# Fitting a nanobody to a mixed polar and nonpolar site on KptA

How does a binder cover a surface where charged side chains stand beside small nonpolar patches? Covering a charge strips away water, which costs energy unless a polar partner replaces it, while nonpolar patches call for close packing. Our target is KptA, a putative RNA 2'-phosphotransferase from Nostoc, and the binder is a nanobody.

Target sequence, possibly a single domain: MSDSRLVKISKYLSKYLRHTPDAIGIKLAPSGWVAVDELLTACAKNKFPISRQKLEAVVESNEKQRFSFDSTGTLIRANQGHSIKVDLQVSAQ

Starting nanobody: QVQLVESGGGLVQAGGSLRLSCAASGFTISNAYLAWYRQAPGKEREWVAAISSYRGTTKYADSVKGRFTISRDNAKNTVYLQMNSLKPEDTAVYYCYVYDNGPYWGQGTQVTVSA

Predicted structure:
Amino acid sequence: MSDSRLVKISKYLSKYLRHTPDAIGIKLAPSGWVAVDELLTACAKNKFPISRQKLEAVVESNEKQRFSFDSTGTLIRANQGHSIKVDLQVSAQ
Amino acid sequence: QVQLVESGGGLVQAGGSLRLSCAASGFTISNAYLAWYRQAPGKEREWVAAISSYRGTTKYADSVKGRFTISRDNAKNTVYLQMNSLKPEDTAVYYCYVYDNGPYWGQGTQVTVSA
């Protein structure tokens, strides 16, 4: 079920993970990733606190899979739709 | 102060079972994201299993699906990983991970599976 708060959170995250991360003081890695703790801290400082529980609800309930957690559960990114340059990360191994 | 204390690791023969425990203190796990990770020598840490904070949904890496079960006991504030049908490739240090207003990692517990 879509919650109006979850829709608001999804739009908020899309704006800052795809378009203007610097507006809330976060910096995306080249592949678009940011630490979950860094993201949530920045959101709270910008008067839009998001709990991890609600973040997961947005990621899991989104039919278009707009966001992903990494395999460690500590990083998050938007999967597509960036207006800023995001480069593919070449493996350093 | 927040602590995660893991236990239950050890040496076991292939085909055997172990149950890992991760006791949390200083916070309540009932609304937290709960996971187990493992790291074999010379490899990167990999996610093994999780209980989501939103719906309590369990998820598993393909390599352990059907053999491992993550669970929790909110009354004991403890997360478990039941590991059945163990294989030598399951040999690793296993880490408890909890996220609740910040990330917390356990110290790790060694699991060694002999042929």
């Amino acid at each position: 079920m879509s919650d109006s708060r979850l829709v608001k959170i999804s739009k908020y995250l899309s704006k800052y993970l795809r378009h203007t991360p610097d507006a809330i003081g976060i910096k995306l890695a080249p592949s678009g990733w940011v630490a979950v703790d860094e993201l949530l801290t920045a959101c709270a400082k910008n008067k839009f606190p998001i709990s991890r529980q609600k973040l997961e609800a947005v990621v899991e309930s989104n039919e278009k899979q707009r966001f992903s957690f990494d395999s460690t559960g500590t990083l998050i990114r938007a999967n597509q739709g960036h207006s800023i340059k995001v480069d593919l990360q070449v493996s350093a191994q | 102060q927040v602590q995660l204390v893991e236990s239950g690791g050890g040496l076991v023969q292939a085909g055997g079972s172990l149950r890992l425990s991760c006791a949390a203190s200083g916070f309540t796990i009932s609304n937290a994201y709960l996971a187990w990770y493992r790291q074999a020598p010379g490899k990167e840490r990999e996610w093994v299993a999780a209980i989501s904070s939103y719906r309590g949904t369990t998820k598993y890496a393909d390599s352990v699906k059907g053999r491992f079960t993550i669970s929790r006991d909110n009354a004991k504030n403890t997360v478990y990983l039941q590991m059945n049908s163990l294989k030598p490739e399951d040999t690793a240090v296993y880490y408890c991970y909890v996220y609740d207003n910040g990330p917390y990692w356990g110290q790790g517990t060694q699991v060694t599976v002999s042929a």

Numbering is sequential along each chain rather than following an antibody scheme. All structures and outcomes here are computed, not measured.

The site is largely helical. At the start, binder CDR2 residues Ser53 and Tyr54 meet target Gln53, Glu56 and Ala57. Binder Tyr33 in CDR1 rests on target Arg52, and CDR3 covers target Asp37 and Leu40. Each mutant is made from the incumbent, the best design so far, and compared with it. All edits are to the binder.

## Ser53→Arg

With Ser53→Arg, the complex is predicted to be less stable. This CDR2 serine hydrogen-bonds to target Glu56, while its backbone bonds to target Gln53 and Glu56. The mutant has no reliable pose. Arginine complements glutamate in charge, but is probably too long for this close approach.

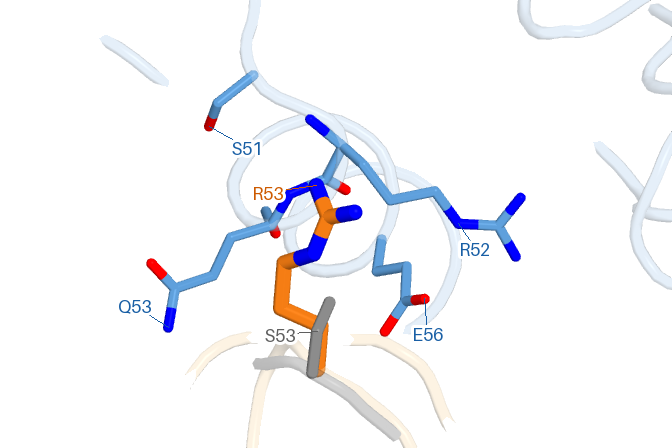
Ser53→Arg overlaid on the earlier pose near target Gln53 and Glu56, with the old side chain gray, the new one orange and target residues blue. Here and below, any dashes link polar atoms that lie close in one sampled model; the text goes by what most predictions agree on, which may be fewer bonds.

## Tyr54→Asn

Tyr54→Asn is predicted to bind more weakly than the incumbent. The CDR2 tyrosine lies against target Glu56 and Ala57, and with asparagine the binder cannot be placed with confidence. A small amide presumably cannot replace the ring's broad surface.

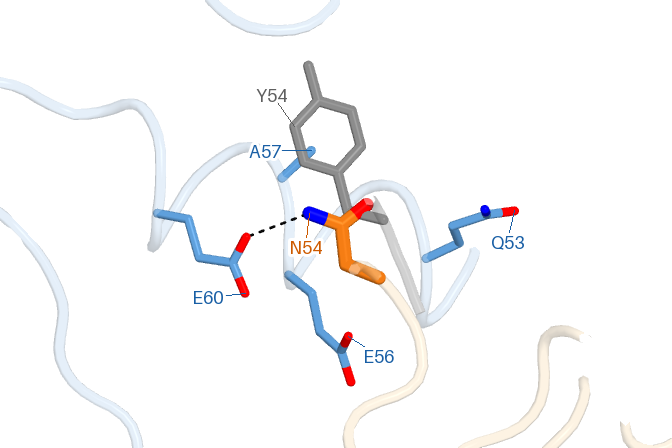
Tyr54→Asn beside target Glu56 and Ala57.

## Tyr99→Asp

The Tyr99→Asp mutant is judged worse in predicted binding. In CDR3, Tyr99 hydrogen-bonds to target Asp37 and touches Asp37, Leu40 and Arg52. No dependable pose emerges with aspartate, whose charge likely suits neither the neighboring acid nor the leucine.

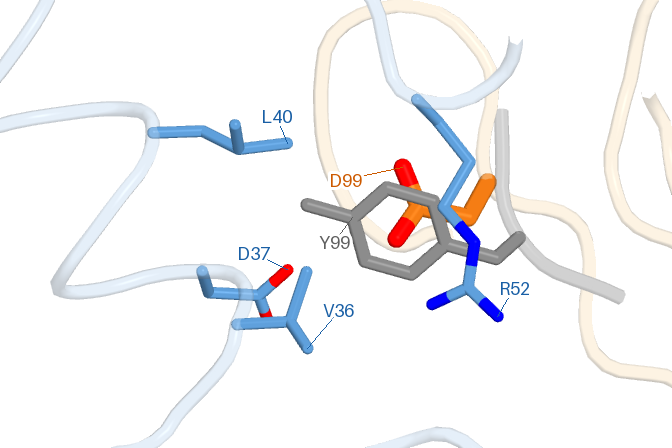
Tyr99→Asp near target Asp37, Leu40 and Arg52.

## Tyr33→Phe

Tyr33→Phe leaves computed stability about unchanged. The ring still meets target Arg52 and adds Gly73 and Thr74, while binder Ser53 stops packing against target Gln53. The hydroxyl seems dispensable here, and the incumbent keeps tyrosine.

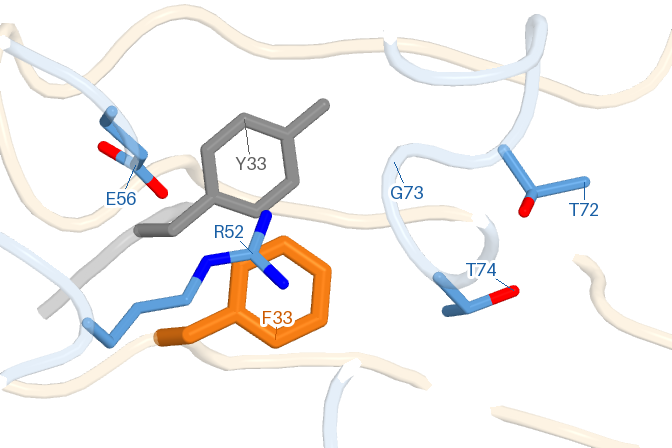
Tyr33→Phe near target Arg52, Gly73 and Thr74.

## Asn101→Thr

The prediction for Asn101→Thr is improved binding, and the edit is carried forward. Neither residue at this CDR3 position holds a steady contact with the target, so the contacts do not explain the gain.

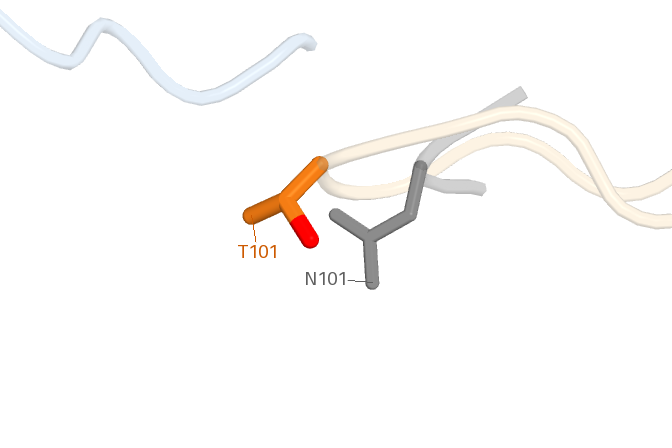
Asn101→Thr, with no target residue close enough to draw.

## Asp100→Tyr

If the binder acquires Asp100→Tyr, the complex is expected to be less stable. Asp100 in CDR3 forms a backbone-to-backbone hydrogen bond with target Arg52, whereas tyrosine only grazes that residue. Its bulk may push the main chains apart.

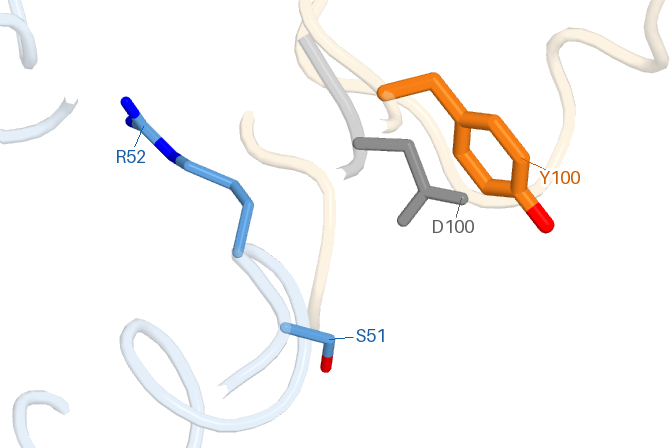
Asp100→Tyr beside target Ser51 and Arg52.

## Ser52→Thr

Ser52→Thr is predicted to bind more strongly and becomes the incumbent. Both side chains merely brush target Glu56. A branched residue might steady CDR2, but the contacts offer no explanation.

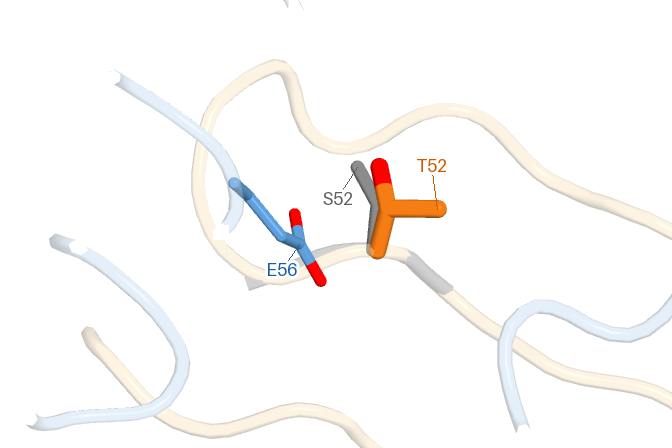
Ser52→Thr near target Glu56.

## Ser53→Arg beside Thr52

In this background, Ser53→Arg is judged far worse in predicted binding. Serine hydrogen-bonds to target Glu56 and the backbone of target Gln53, while arginine again yields no trustworthy pose. Fit appears to matter more here than opposite charge.

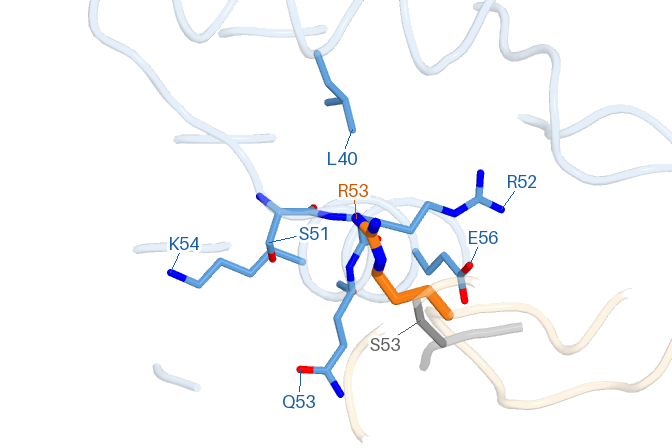
Ser53→Arg overlaid on the earlier pose near target Arg52, Gln53 and Glu56.

## Tyr54→Phe + Tyr99→Phe

Tyr54→Phe + Tyr99→Phe greatly destabilizes the modelled complex. Phe54 keeps the tyrosine's contacts, which now span target Gln53, Glu56, Ala57 and Glu60. Phe99 still touches target Asp37 and Leu40, but loses Arg52 and the hydrogen bond to Asp37. Binder Pro103 also leaves target Asp37, while framework Trp47 gains target Thr74. The visible losses cluster in CDR3, but neither edit is tested alone, so we cannot assign the blame.

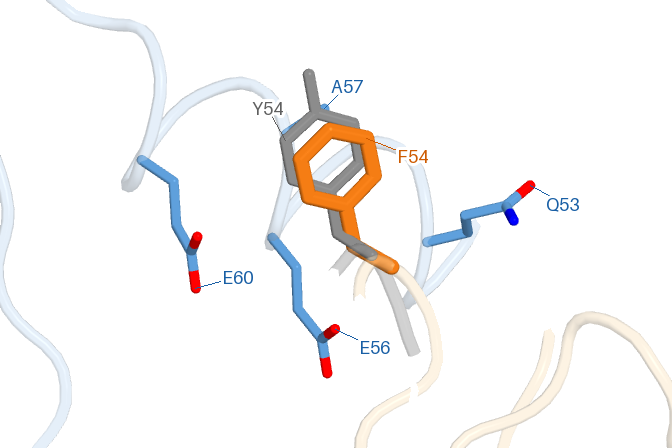
Tyr54→Phe beside target Gln53, Glu56, Ala57 and Glu60.

## Tyr99→Asp with Thr52 and Thr101 present

The prediction for Tyr99→Asp is now severely impaired binding. The pose shifts, and aspartate scarcely reaches target Asp37, Leu40 and Arg52, all of which tyrosine covers. Repulsion from Asp37 and lost packing are plausible causes.

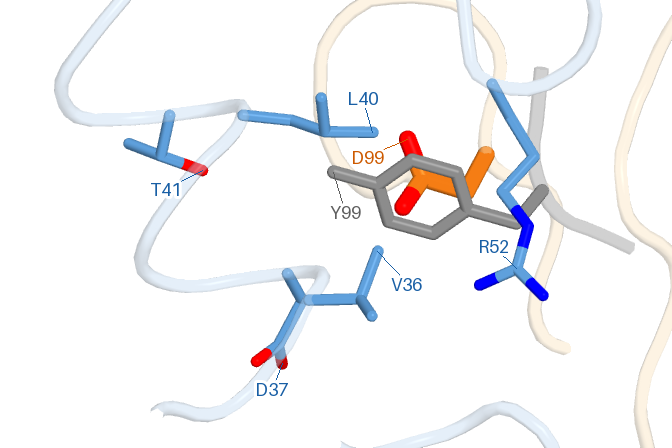
Tyr99→Asp near target Val36, Asp37, Leu40 and Arg52.

## Tyr99→Thr

With Tyr99→Thr, the complex is expected to be about as stable as before, so Tyr99 stays. Threonine retains only the contact with target Arg52. However, binder Tyr97 now hydrogen-bonds to target Asp37, and binder Lys59 to the backbone of target Ser71. These bonds may compensate, and evidently position 99 need not be aromatic.

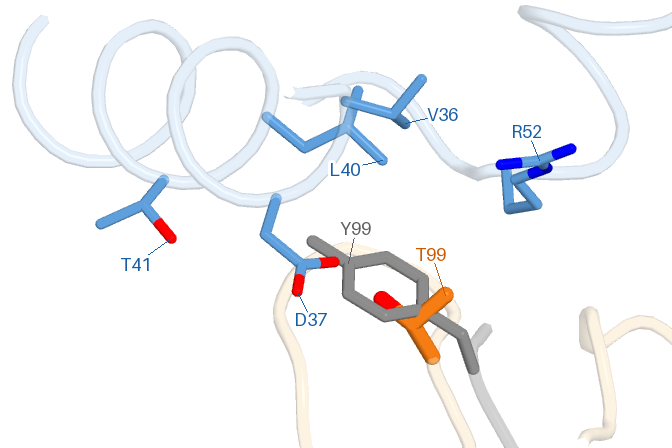
Tyr99→Thr near target Asp37, Leu40 and Arg52.

## Tyr54→Arg

Tyr54→Arg is predicted to bind far more weakly. Arginine keeps the backbone bond to target Glu56 and the packing on Gln53, Glu56 and Ala57, and forms a salt bridge with Glu60. Yet two hydrogen bonds disappear: binder Asn31 to target Gln53, and binder Tyr99 to target Asp37. An exposed salt bridge often gains little, and the flat ring may seat the whole binder better.

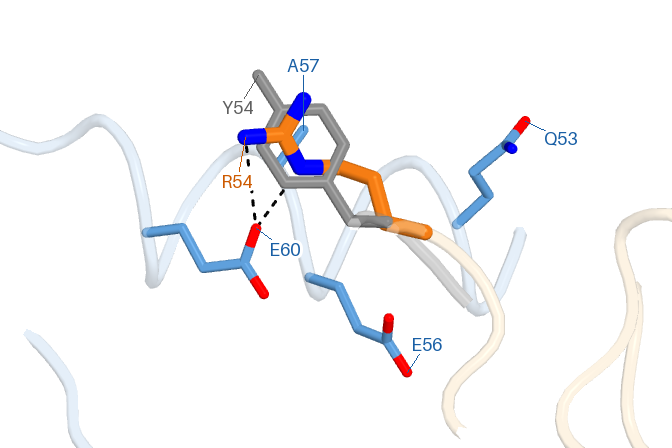
Tyr54→Arg beside target Gln53, Glu56, Ala57 and Glu60.

## Tyr99→Met + Pro103→Tyr

The Tyr99→Met + Pro103→Tyr mutant is judged better in predicted binding, and both edits enter the incumbent. Methionine gives up the hydrogen bond to target Asp37 but extends the packing to Val36, as suits a flexible nonpolar chain. Tyr103, like the proline, rests on target Asp37.

Elsewhere, binder Tyr97 bonds to target Asp37, binder Asp100 adds a bond to the backbone of target Arg52, and binder Tyr33 reaches target Thr74. The credit belongs to the pair.

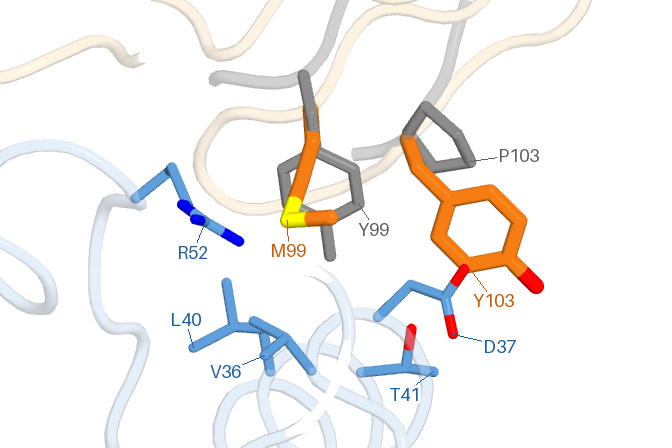
Tyr99→Met + Pro103→Tyr near target Val36, Asp37, Leu40 and Arg52.

## Asp100→Ser

Asp100→Ser leaves predicted stability much the same and is not adopted. The main-chain bond with target Arg52 survives, although the additional bond is lost and binder Thr101 leaves target Ser51. Taken with the tyrosine mutant, this suggests that backbone pairing matters more than charge.

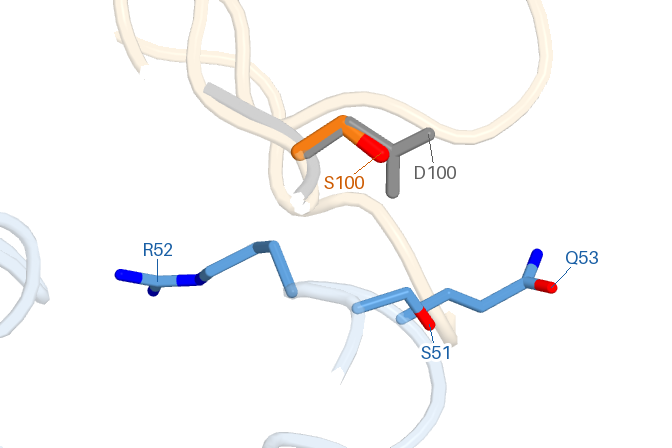
Asp100→Ser beside target Ser51 and Arg52.

## Tyr33→His

The prediction for Tyr33→His is sharply impaired binding. Tyrosine lies against target Arg52 and Thr74 and hydrogen-bonds to the backbone of Thr72, while histidine gives no credible pose. Since phenylalanine is tolerated in the starting design, the likelier problem is histidine's smaller, more polar ring.

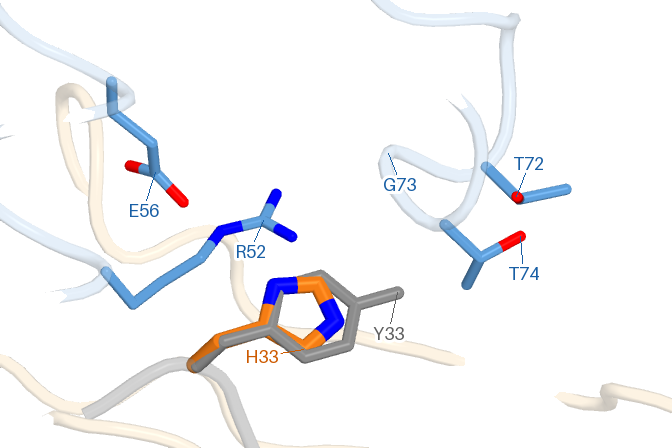
Tyr33→His overlaid on the earlier pose near target Arg52, Thr72 and Thr74.

## Met99→Ser

With Met99→Ser, the complex is expected to be less stable. Methionine covers target Val36, Asp37, Leu40 and Arg52, whereas serine only skims Asp37 and Arg52. Binder Tyr33 also loses target Thr74. Threonine matches tyrosine earlier with little packing, so size alone is no rule, but in this background methionine's nonpolar reach appears to count.

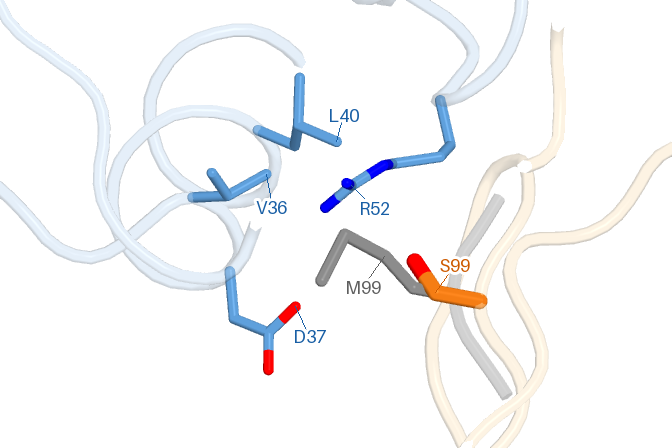
Met99→Ser near target Val36, Asp37, Leu40 and Arg52.

## The resulting design

The best design carries Ser52→Thr + Tyr99→Met + Asn101→Thr + Pro103→Tyr. It is predicted to bind far better than the start, and its interface is modelled with confidence.

Final nanobody: QVQLVESGGGLVQAGGSLRLSCAASGFTISNAYLAWYRQAPGKEREWVAAITSYRGTTKYADSVKGRFTISRDNAKNTVYLQMNSLKPEDTAVYYCYVMDTGYYWGQGTQVTVSA

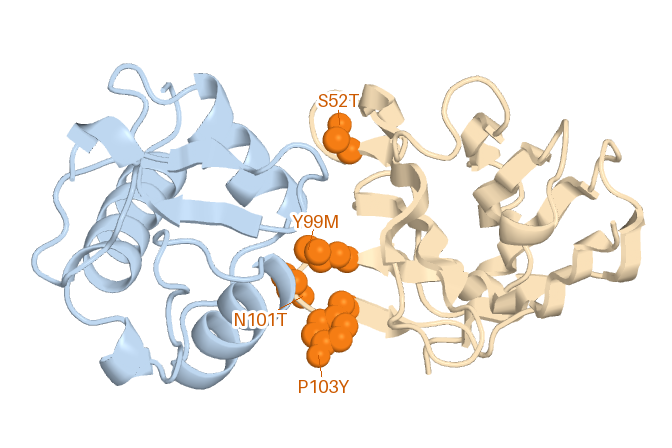
The whole final complex, with the target pale blue, the binder pale orange and side chains that differ from the start as orange spheres.

## What this target wants

Against target Gln53 through Glu60, the predictions favor a small hydrogen-bonding serine at binder position 53 and tyrosine at 54. Binder Asn31 and Arg55 add polar contacts to target Gln53 and Glu60, though neither is varied. Beside target Arg52, the favored choices are a six-membered aromatic ring at binder position 33 and a compact residue at 100 that preserves backbone pairing.

Over target Val36, Asp37 and Leu40, the predictions favor binder Met99 together with Tyr103, with Tyr97 hydrogen-bonding to Asp37. Threonine is also preferred at binder positions 52 and 101, for reasons that remain unclear.

They disfavor arginine at binder positions 53 and 54 despite the nearby glutamates, along with asparagine at 54, histidine at 33, tyrosine at 100, aspartate or serine at 99, and removing the hydroxyls of Tyr54 and Tyr99 together.